# Shaping a minibinder against a DUF2730 family protein

An arginine stands out on one helix of our target, a long, charged side chain among valine, leucine and isoleucine neighbours. The target is a bacterial DUF2730 family protein, and our binder has 68 residues in two helices.

The target sequence: MEGAVSILQEVMPAIIGCAGLLWSFSKKVTQIEAQLQALQHQITDCKKLIEGNRQGRIEVFGVINNSLKPRDVEISERLARVETTLEAGITPSEVYTRLAKIEAELEASRNVD

The starting binder: SEEIEKKIKRVKSMIAELLKEAESLAREAASPGISKKERKELIDETEEIIKLIMKKLKELNELEALAS

Predicted starting complex, target first:
């Protein structure tokens, strides 16, 4: 019995030291696992943002192509028709106004030496 | 009378086209990156077009007087 007690007293510090090292290692592994799990969550969040951006781009292109571009074409066509009508119906007053503007611009250009 | 109105519309269309050309040339003459020679040429061209516009305006006034 005394030999068993002496062996236990000699071995006890080593057992305590090994347990401490295993505890420290286990804690580090747990920390690494938590970091990996956080990275997986971040990757999942990035994937959601990328899909949201893709859906938003599809929606924006849809508005541009189906609403804004046809409206721009329609407005341009209406403006061309108004322009043609005005040119065929020009009044002397409009001619004098536009000539006065041209002459003012020419006078400004003559003063550039 | 219908023939006079056709002439009036034709003269108005010519004036509108000449005005567009004169405005374009005057704008070019005002640009900052051209030489003094180029500017003078553009001014002279614009002035010739203005003379044509004034001649066509005189024709227009005569035609409108006939149509009244």
């Amino acid at each position: 019995m005394e030999g068993a007690v002496s062996i236990l007293q000699e071995v006890m510090p080593a057992i305590i030291g090994c347990a401490g090292l295993l505890w420290s290692f286990s804690k580090k592994v747990t920390q690494i696992e938590a970091q990996l799990q956080a990275l997986q969550h971040q990757i999942t969040d990035c994937k959601k943002l990328i899909e949201g951006n893709r859906q938003g781009r599809i929606e924006v292109f849809g508005v541009i192509n189906n609403s804004l571009k046809p409206r721009d074409v329609e407005i341009s066509e209406r403006l061309a028709r108004v322009e043609t009508t005005l040119e065929a119906g020009i009044t002397p007053s409009e001619v004098y106004t536009r000539l006065a503007k041209i002459e003012a611009e020419l006078e400004a250009s003559r003063n550039v030496d | 009378s219908e023939e006079i109105e056709k002439k009036i519309k034709r003269v108005k269309s010519m004036i509108a086209e000449l005005l567009k050309e004169a405005e374009s040339l005057a704008r070019e003459a005002a640009s900052p990156g051209i030489s003094k020679k180029e500017r003078k040429e553009l001014i002279d061209e614009t002035e010739e077009i203005i003379k044509l516009i004034m001649k066509k305006l005189k024709e227009l006034n005569e035609l409108e007087a006939l149509a009244s």

Every structure and binding effect here is computed, and none is measured in a laboratory. Each variant is made from the best design so far, the parent, and its substitutions carry forward only if it does better.

## E3R/A16E/K20N

The thing to know about E3R/A16E/K20N is that it strengthens the predicted interaction. On the binder's first helix, Lys20 only grazes target Arg98, whereas Asn20 hydrogen-bonds to it, and the new Glu16 lies nearby. Less positive charge beside that arginine plausibly helps. Position 3 makes no steady contact either way. All three substitutions carry forward.

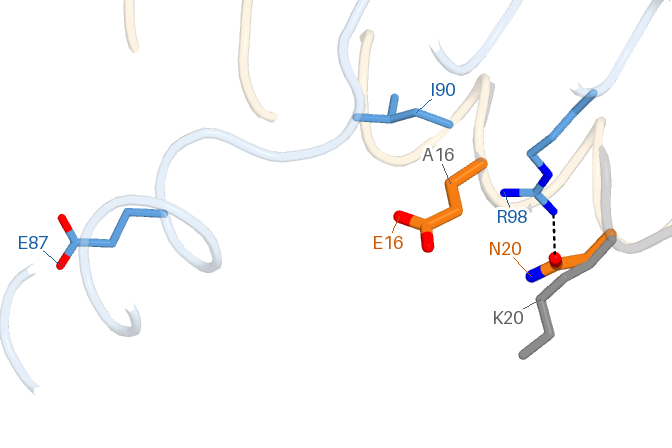
K20N and A16E, with old side chains gray and new ones orange, beside target Glu87, Ile90 and Arg98 in blue. Throughout, dashed lines are the polar contacts of just the one model drawn; the text counts only contacts that most of the models share.

## K56V/E59L

Engineered into the parent, K56V/E59L greatly tightens predicted binding. Two charged second-helix residues without steady contacts become hydrophobic: Leu59 rests against target Gln35, Leu36 and Leu39, while Val56 brushes target Leu39 and Ile43. The pose shifts, and binder Lys7 gains a salt bridge to target Glu33. Covering this greasy stretch probably explains the gain, and we have a new parent.

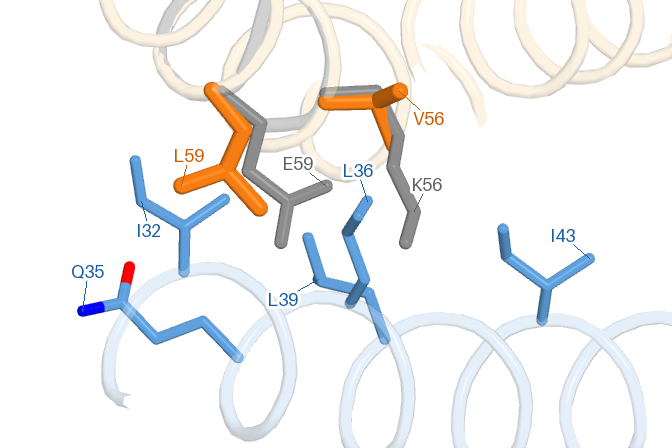
E59L and K56V near target Gln35, Leu36, Leu39 and Ile43, with the old binder laid onto the new pose.

## E17D/K55L

Built from that parent, E17D/K55L is predicted to bind about equally well. The shorter Asp17 gives up a salt bridge to target Lys47, and Leu55 leans on target Leu39 just as the lysine does. The bridge may be dispensable, or the effects may cancel.

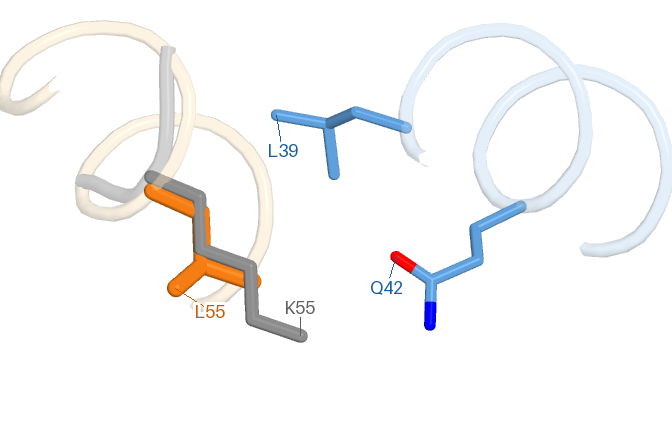
K55L beside target Leu39 and Gln42.

## N20Q/A30R/I53F

We can class N20Q/A30R/I53F as strongly reducing predicted affinity. Gln20 loses the hydrogen bond to target Arg98, position 30 moves from target Glu105 to Ser109, and Phe53 reaches target Leu36 as well as Leu99. The binder adopts a different pose, perhaps to accommodate the larger side chains.

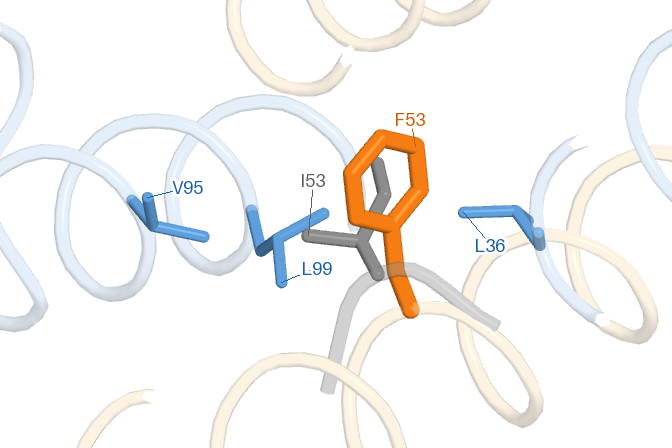
I53F among target Leu36, Val95 and Leu99, with the old binder laid onto the new pose.

## L19G/I43L/E62A

What matters about L19G/I43L/E62A is that it severely weakens the predicted interaction. The binder can no longer be placed reliably. In the parent, Leu19 nestles against target Val95, Arg98 and Leu99, binder Ile43 meets target Leu106, and binder Glu62 skims target Ile32. Glycine removes packing and destabilizes helices, making it a likely suspect.

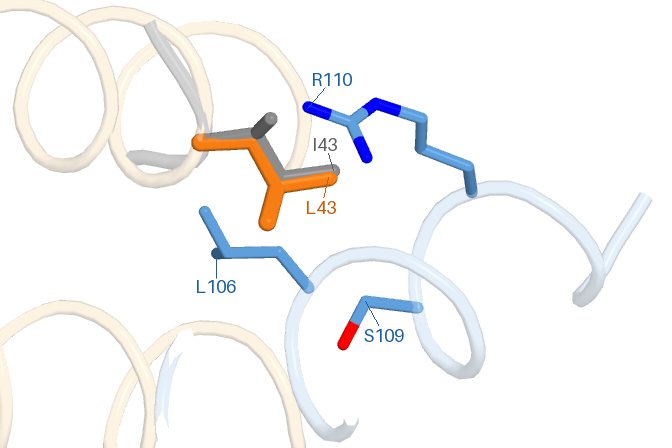
I43L near target Leu106, Ser109 and Arg110, with the variant laid onto the parent's pose.

## E23I/I49L/L63F

Introduced into the parent, E23I/I49L/L63F sharply loosens modelled binding. Binder positions 49 and 63 keep their partners, but Ile23 cannot form the glutamate's salt bridge to target Arg98 and meets target Leu99 instead. The pose shifts, drawing the first helix off target Ile90 and Val95, so that bridge may help hold it in register.

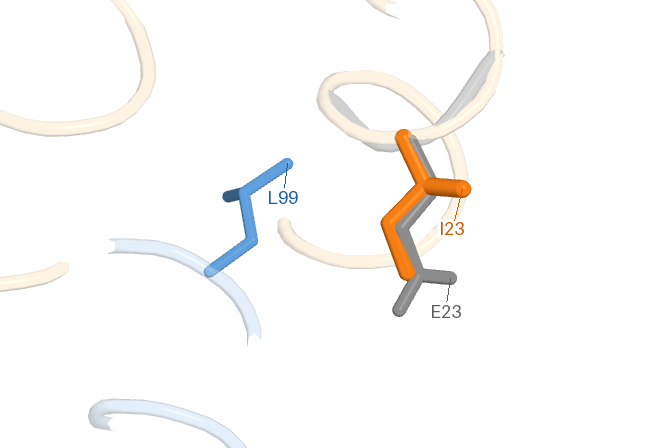
E23I beside target Leu99, with the old binder laid onto the new pose.

## K12R/E38A/E64R

The K12R/E38A/E64R variant is, by prediction, neither stronger nor weaker than its parent. Arg12 still donates a hydrogen bond to the target's backbone, at Ile90 instead of Ala88, which suggests it can stand in for lysine. Binder Ala38 loses touch with target Arg57, while binder Arg64 settles against target Pro92.

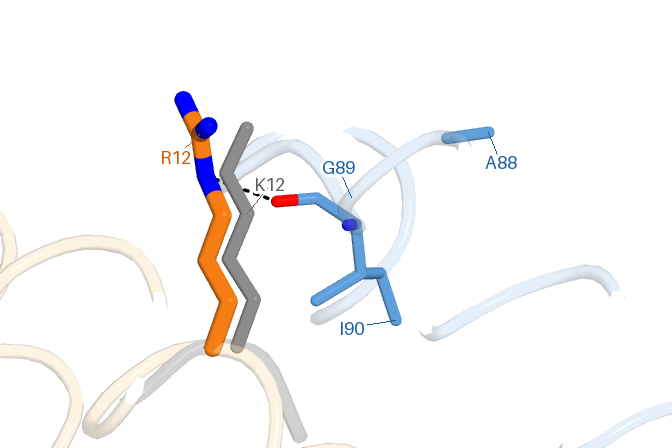
K12R beside target Ala88, Gly89 and Ile90.

## I8A/V11A/L59K

The calculations class I8A/V11A/L59K as affinity-neutral. Binder position 8 has no steady contact, and Ala11 retains little of the valine's hold on target Leu36. Lys59 lies along target Ile32 and Leu36 and hydrogen-bonds to target Gln35. Apparently a long carbon stem with a polar tip can replace leucine here.

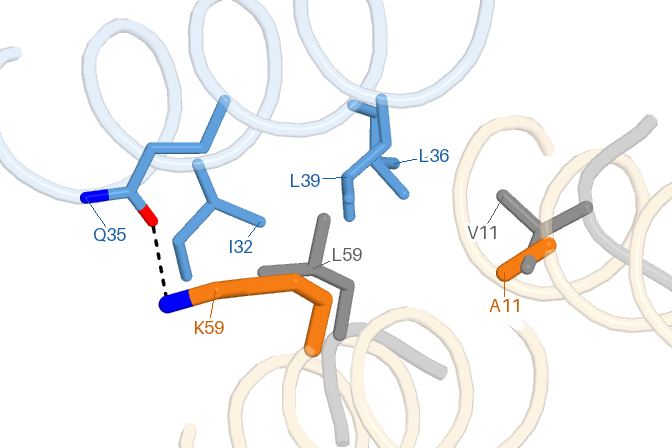
L59K and V11A near target Ile32, Gln35, Leu36 and Leu39.

## I43M/T46I/E47D

The point about I43M/T46I/E47D is that it greatly weakens the computed interaction. On the second helix, Met43 keeps target Leu106 but loses Ser109 and Arg110, and binder Ile46 hardly reaches that leucine. Asp47 drops the salt bridge to target Arg110, probably for lack of length. We cannot divide the blame among them.

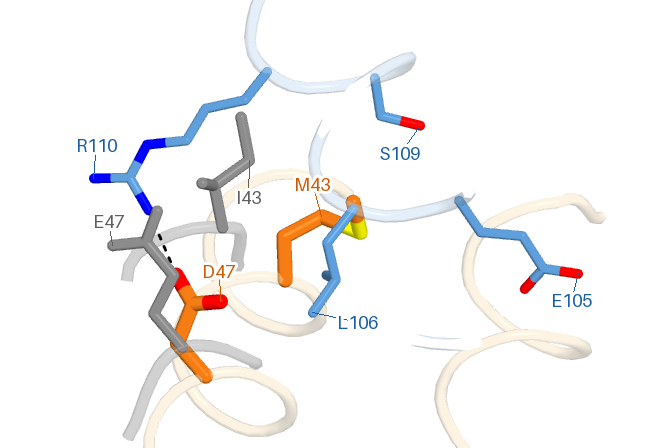
I43M and E47D facing target Leu106, Ser109 and Arg110.

## S13A/L52T

Engineered into the parent, S13A/L52T loosens predicted binding drastically. Position 13 has no steady partner before or after. Binder Leu52 sits against target Ile43 and Cys46, and the smaller, more polar threonine loses both, so missing hydrophobic packing is the likelier cause.

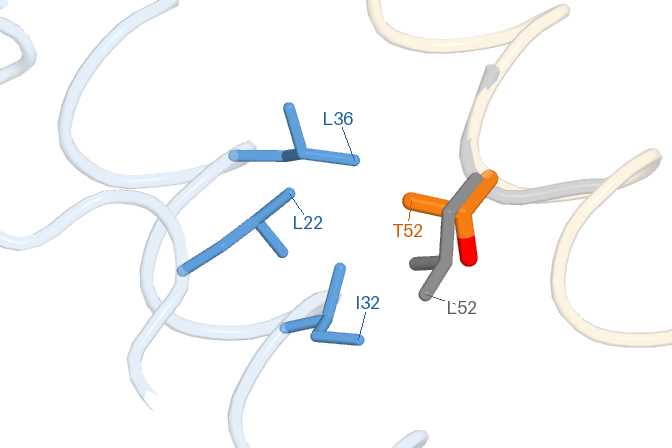
L52T with target Leu22, Ile32 and Leu36, the old binder laid onto the new pose.

## V11F/E16I/E45R

Built from the same parent, V11F/E16I/E45R is expected to be a far weaker binder. Phe11 adds contact with target Leu39, and position 16 trades target Arg81 for Ile90 as the pose shifts. Binder Glu45 hydrogen-bonds to target Asn53 and pairs with target Arg57. Its replacement does neither, and may be repelled by that arginine.

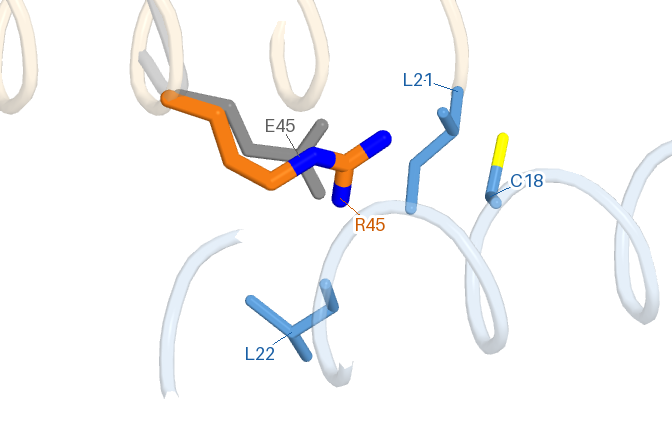
E45R with target Cys18, Leu21 and Leu22, the old binder laid onto the new pose.

## N20L/E38M/I43D

For N20L/E38M/I43D, the predicted verdict is affinity-neutral. Leu20 forfeits the hydrogen bond to target Arg98, and Met38 keeps the glutamate's neighbours. Asp43 stays against target Leu106 while adding hydrogen bonds to target Ser109 and Arg110, and binder Asp44 gains a salt bridge to the latter. These polar gains may offset the losses.

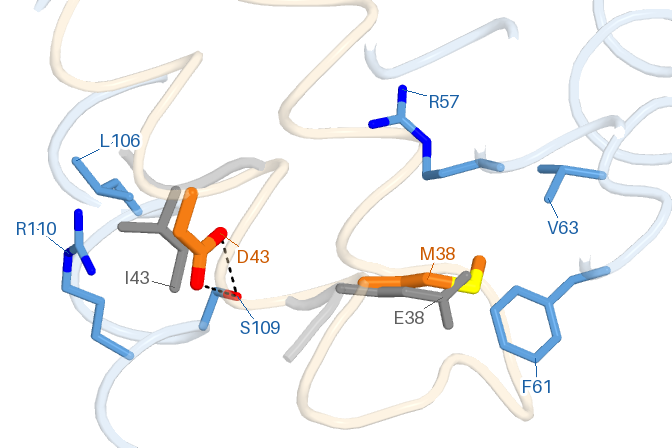
I43D and E38M with target Arg57, Phe61, Leu106, Ser109 and Arg110.

## K12Q/L18A/R27M

The thing to know about K12Q/L18A/R27M is that it badly weakens the modelled interaction. No dependable pose emerges. In the parent, Lys12 hydrogen-bonds to the backbone of target Ala88, Leu18 covers target Ile43, and Arg27 makes only glancing contacts. Losing either the lysine's charge or the leucine's bulk could be responsible.

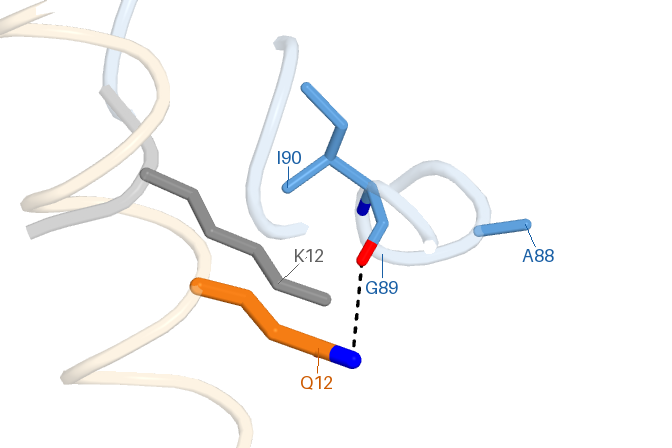
K12Q beside target Ala88, Gly89 and Ile90.

## K12I/E45I

Placed in the parent, K12I/E45I greatly loosens predicted binding. Again the binder's placement is uncertain. An isoleucine side chain can reproduce neither binder Lys12's hydrogen bond nor binder Glu45's links to target Asn53 and Arg57. Both positions plausibly need their polar ends, though neither is tested alone.

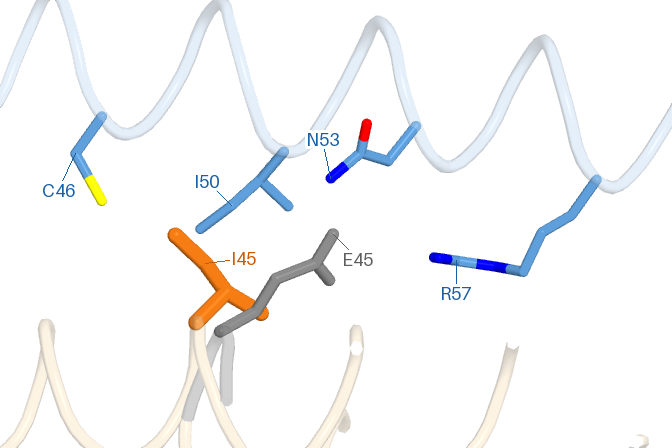
E45I near target Ile50, Asn53 and Arg57, with the variant laid onto the parent's pose.

## L19M/I50L/L66V

The L19M/I50L/L66V variant is computed to bind far more weakly than its parent. Binder Met19 and Val66 retain their contacts, while binder Leu50 keeps target Ile102 but loses Leu99 and Glu103. Side-chain shape may matter, although these modest changes hardly explain so large a drop.

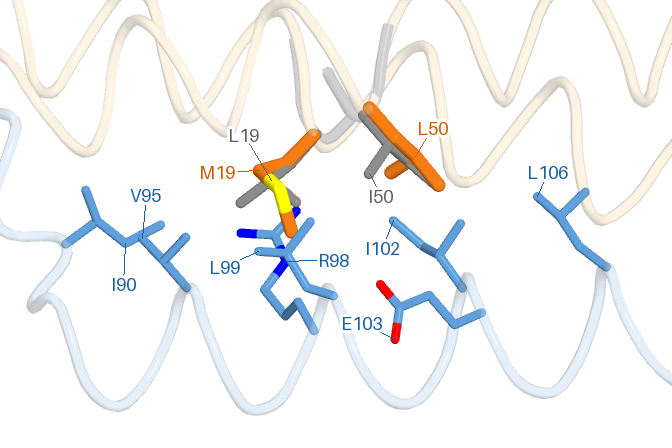
L19M and I50L against target Val95, Arg98, Leu99, Ile102 and Glu103.

## E28Q/L52I

We can class E28Q/L52I as reducing predicted affinity. Neutral Gln28 loses the salt bridge to target Arg54, while Ile52 still touches target Ile43 and Cys46. The bridge is the visible loss, but isoleucine's different branching could also contribute.

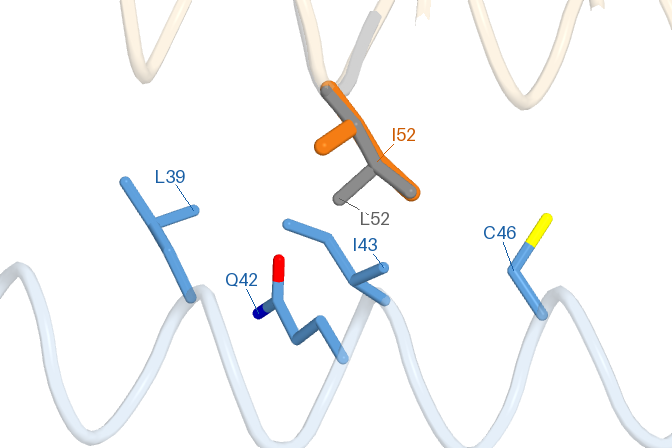
L52I among target Leu39, Gln42, Ile43 and Cys46.

## M54L/L59I/E64D

What to know about M54L/L59I/E64D is that it leaves the predicted interaction essentially alone. Ile59 covers target Gln35, Leu36 and Leu39 as leucine does, and binder positions 54 and 64 only skim the target before and after. Similar chemistry seems to do a similar job.

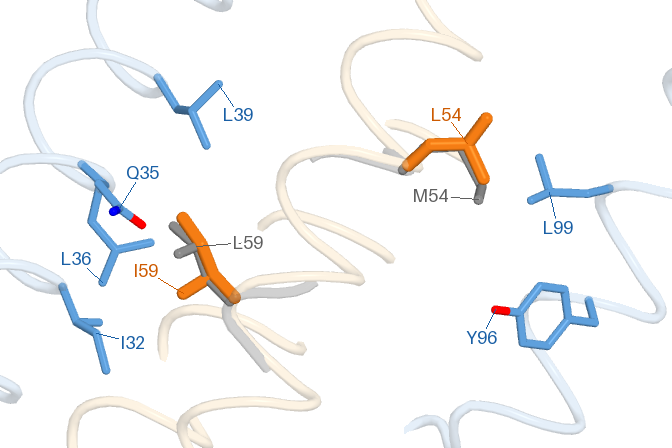
L59I and M54L with target Gln35, Leu36, Leu39, Tyr96 and Leu99.

## E38N/I50E/L59R

Engineered into the parent, E38N/I50E/L59R tightens predicted binding. Arg59 stretches along target Ile32 and Leu36 and hydrogen-bonds to target Gln35, while Asn38 stays against target Arg57. Binder Glu50 preserves the isoleucine's packing, despite the like charge of target Glu103 nearby. Since Lys59 makes the same contacts as Arg59 in a neutral variant, we cannot simply credit the arginine. All three carry forward.

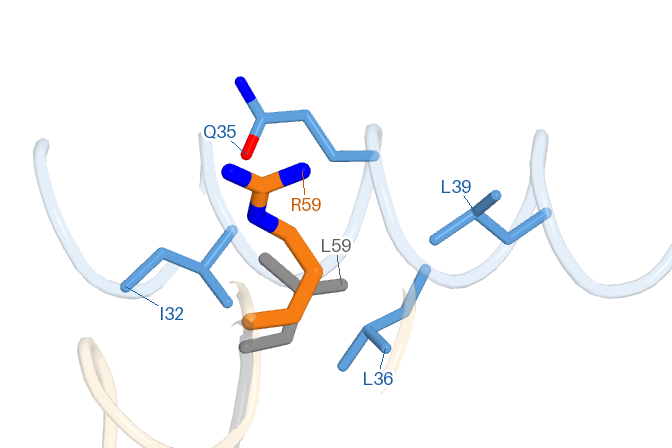
L59R beside target Ile32, Gln35, Leu36 and Leu39.

## E3R/A16E/K20N/E38N/I50E/K56V/E59R together

That last variant is our best design, predicted to bind far better than the start, with a confidently modelled interface.

Its sequence: SERIEKKIKRVKSMIEELLNEAESLAREAASPGISKKNRKELIDETEEIEKLIMKVLKRLNELEALAS

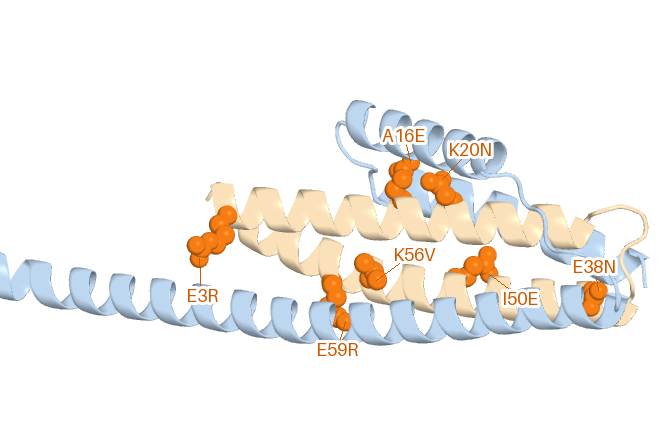
The final complex, target pale blue and binder pale orange, with side chains that differ from the start as orange spheres.

So what does this target want? Substitutions come in groups here, so each preference is an inference. The predictions favor hydrophobic coverage of two stretches: binder Leu19, Ile53 and Leu57 around target Val95 and Leu99, and binder Leu18, Leu52 and Val56 along target Leu39, Ile43 and Cys46. Binder position 59 suits an aliphatic side chain, or a long positive one that also reaches target Gln35.

Around that core, they favor partners for the target's arginines: binder Glu16, Asn20 and Glu23 for Arg98, binder Glu28 and Glu45 for Arg57, and binder Glu47 for Arg110. Binder position 12 does best with lysine or arginine against the target's loop.

They argue against shrinking the binder's core leucines or removing the charge or reach of those glutamates. Nor do they support assuming that a conservative substitution is safe: at binder positions 43 and 50, leucine appears in much poorer variants, while acidic residues that preserve the contacts are accommodated.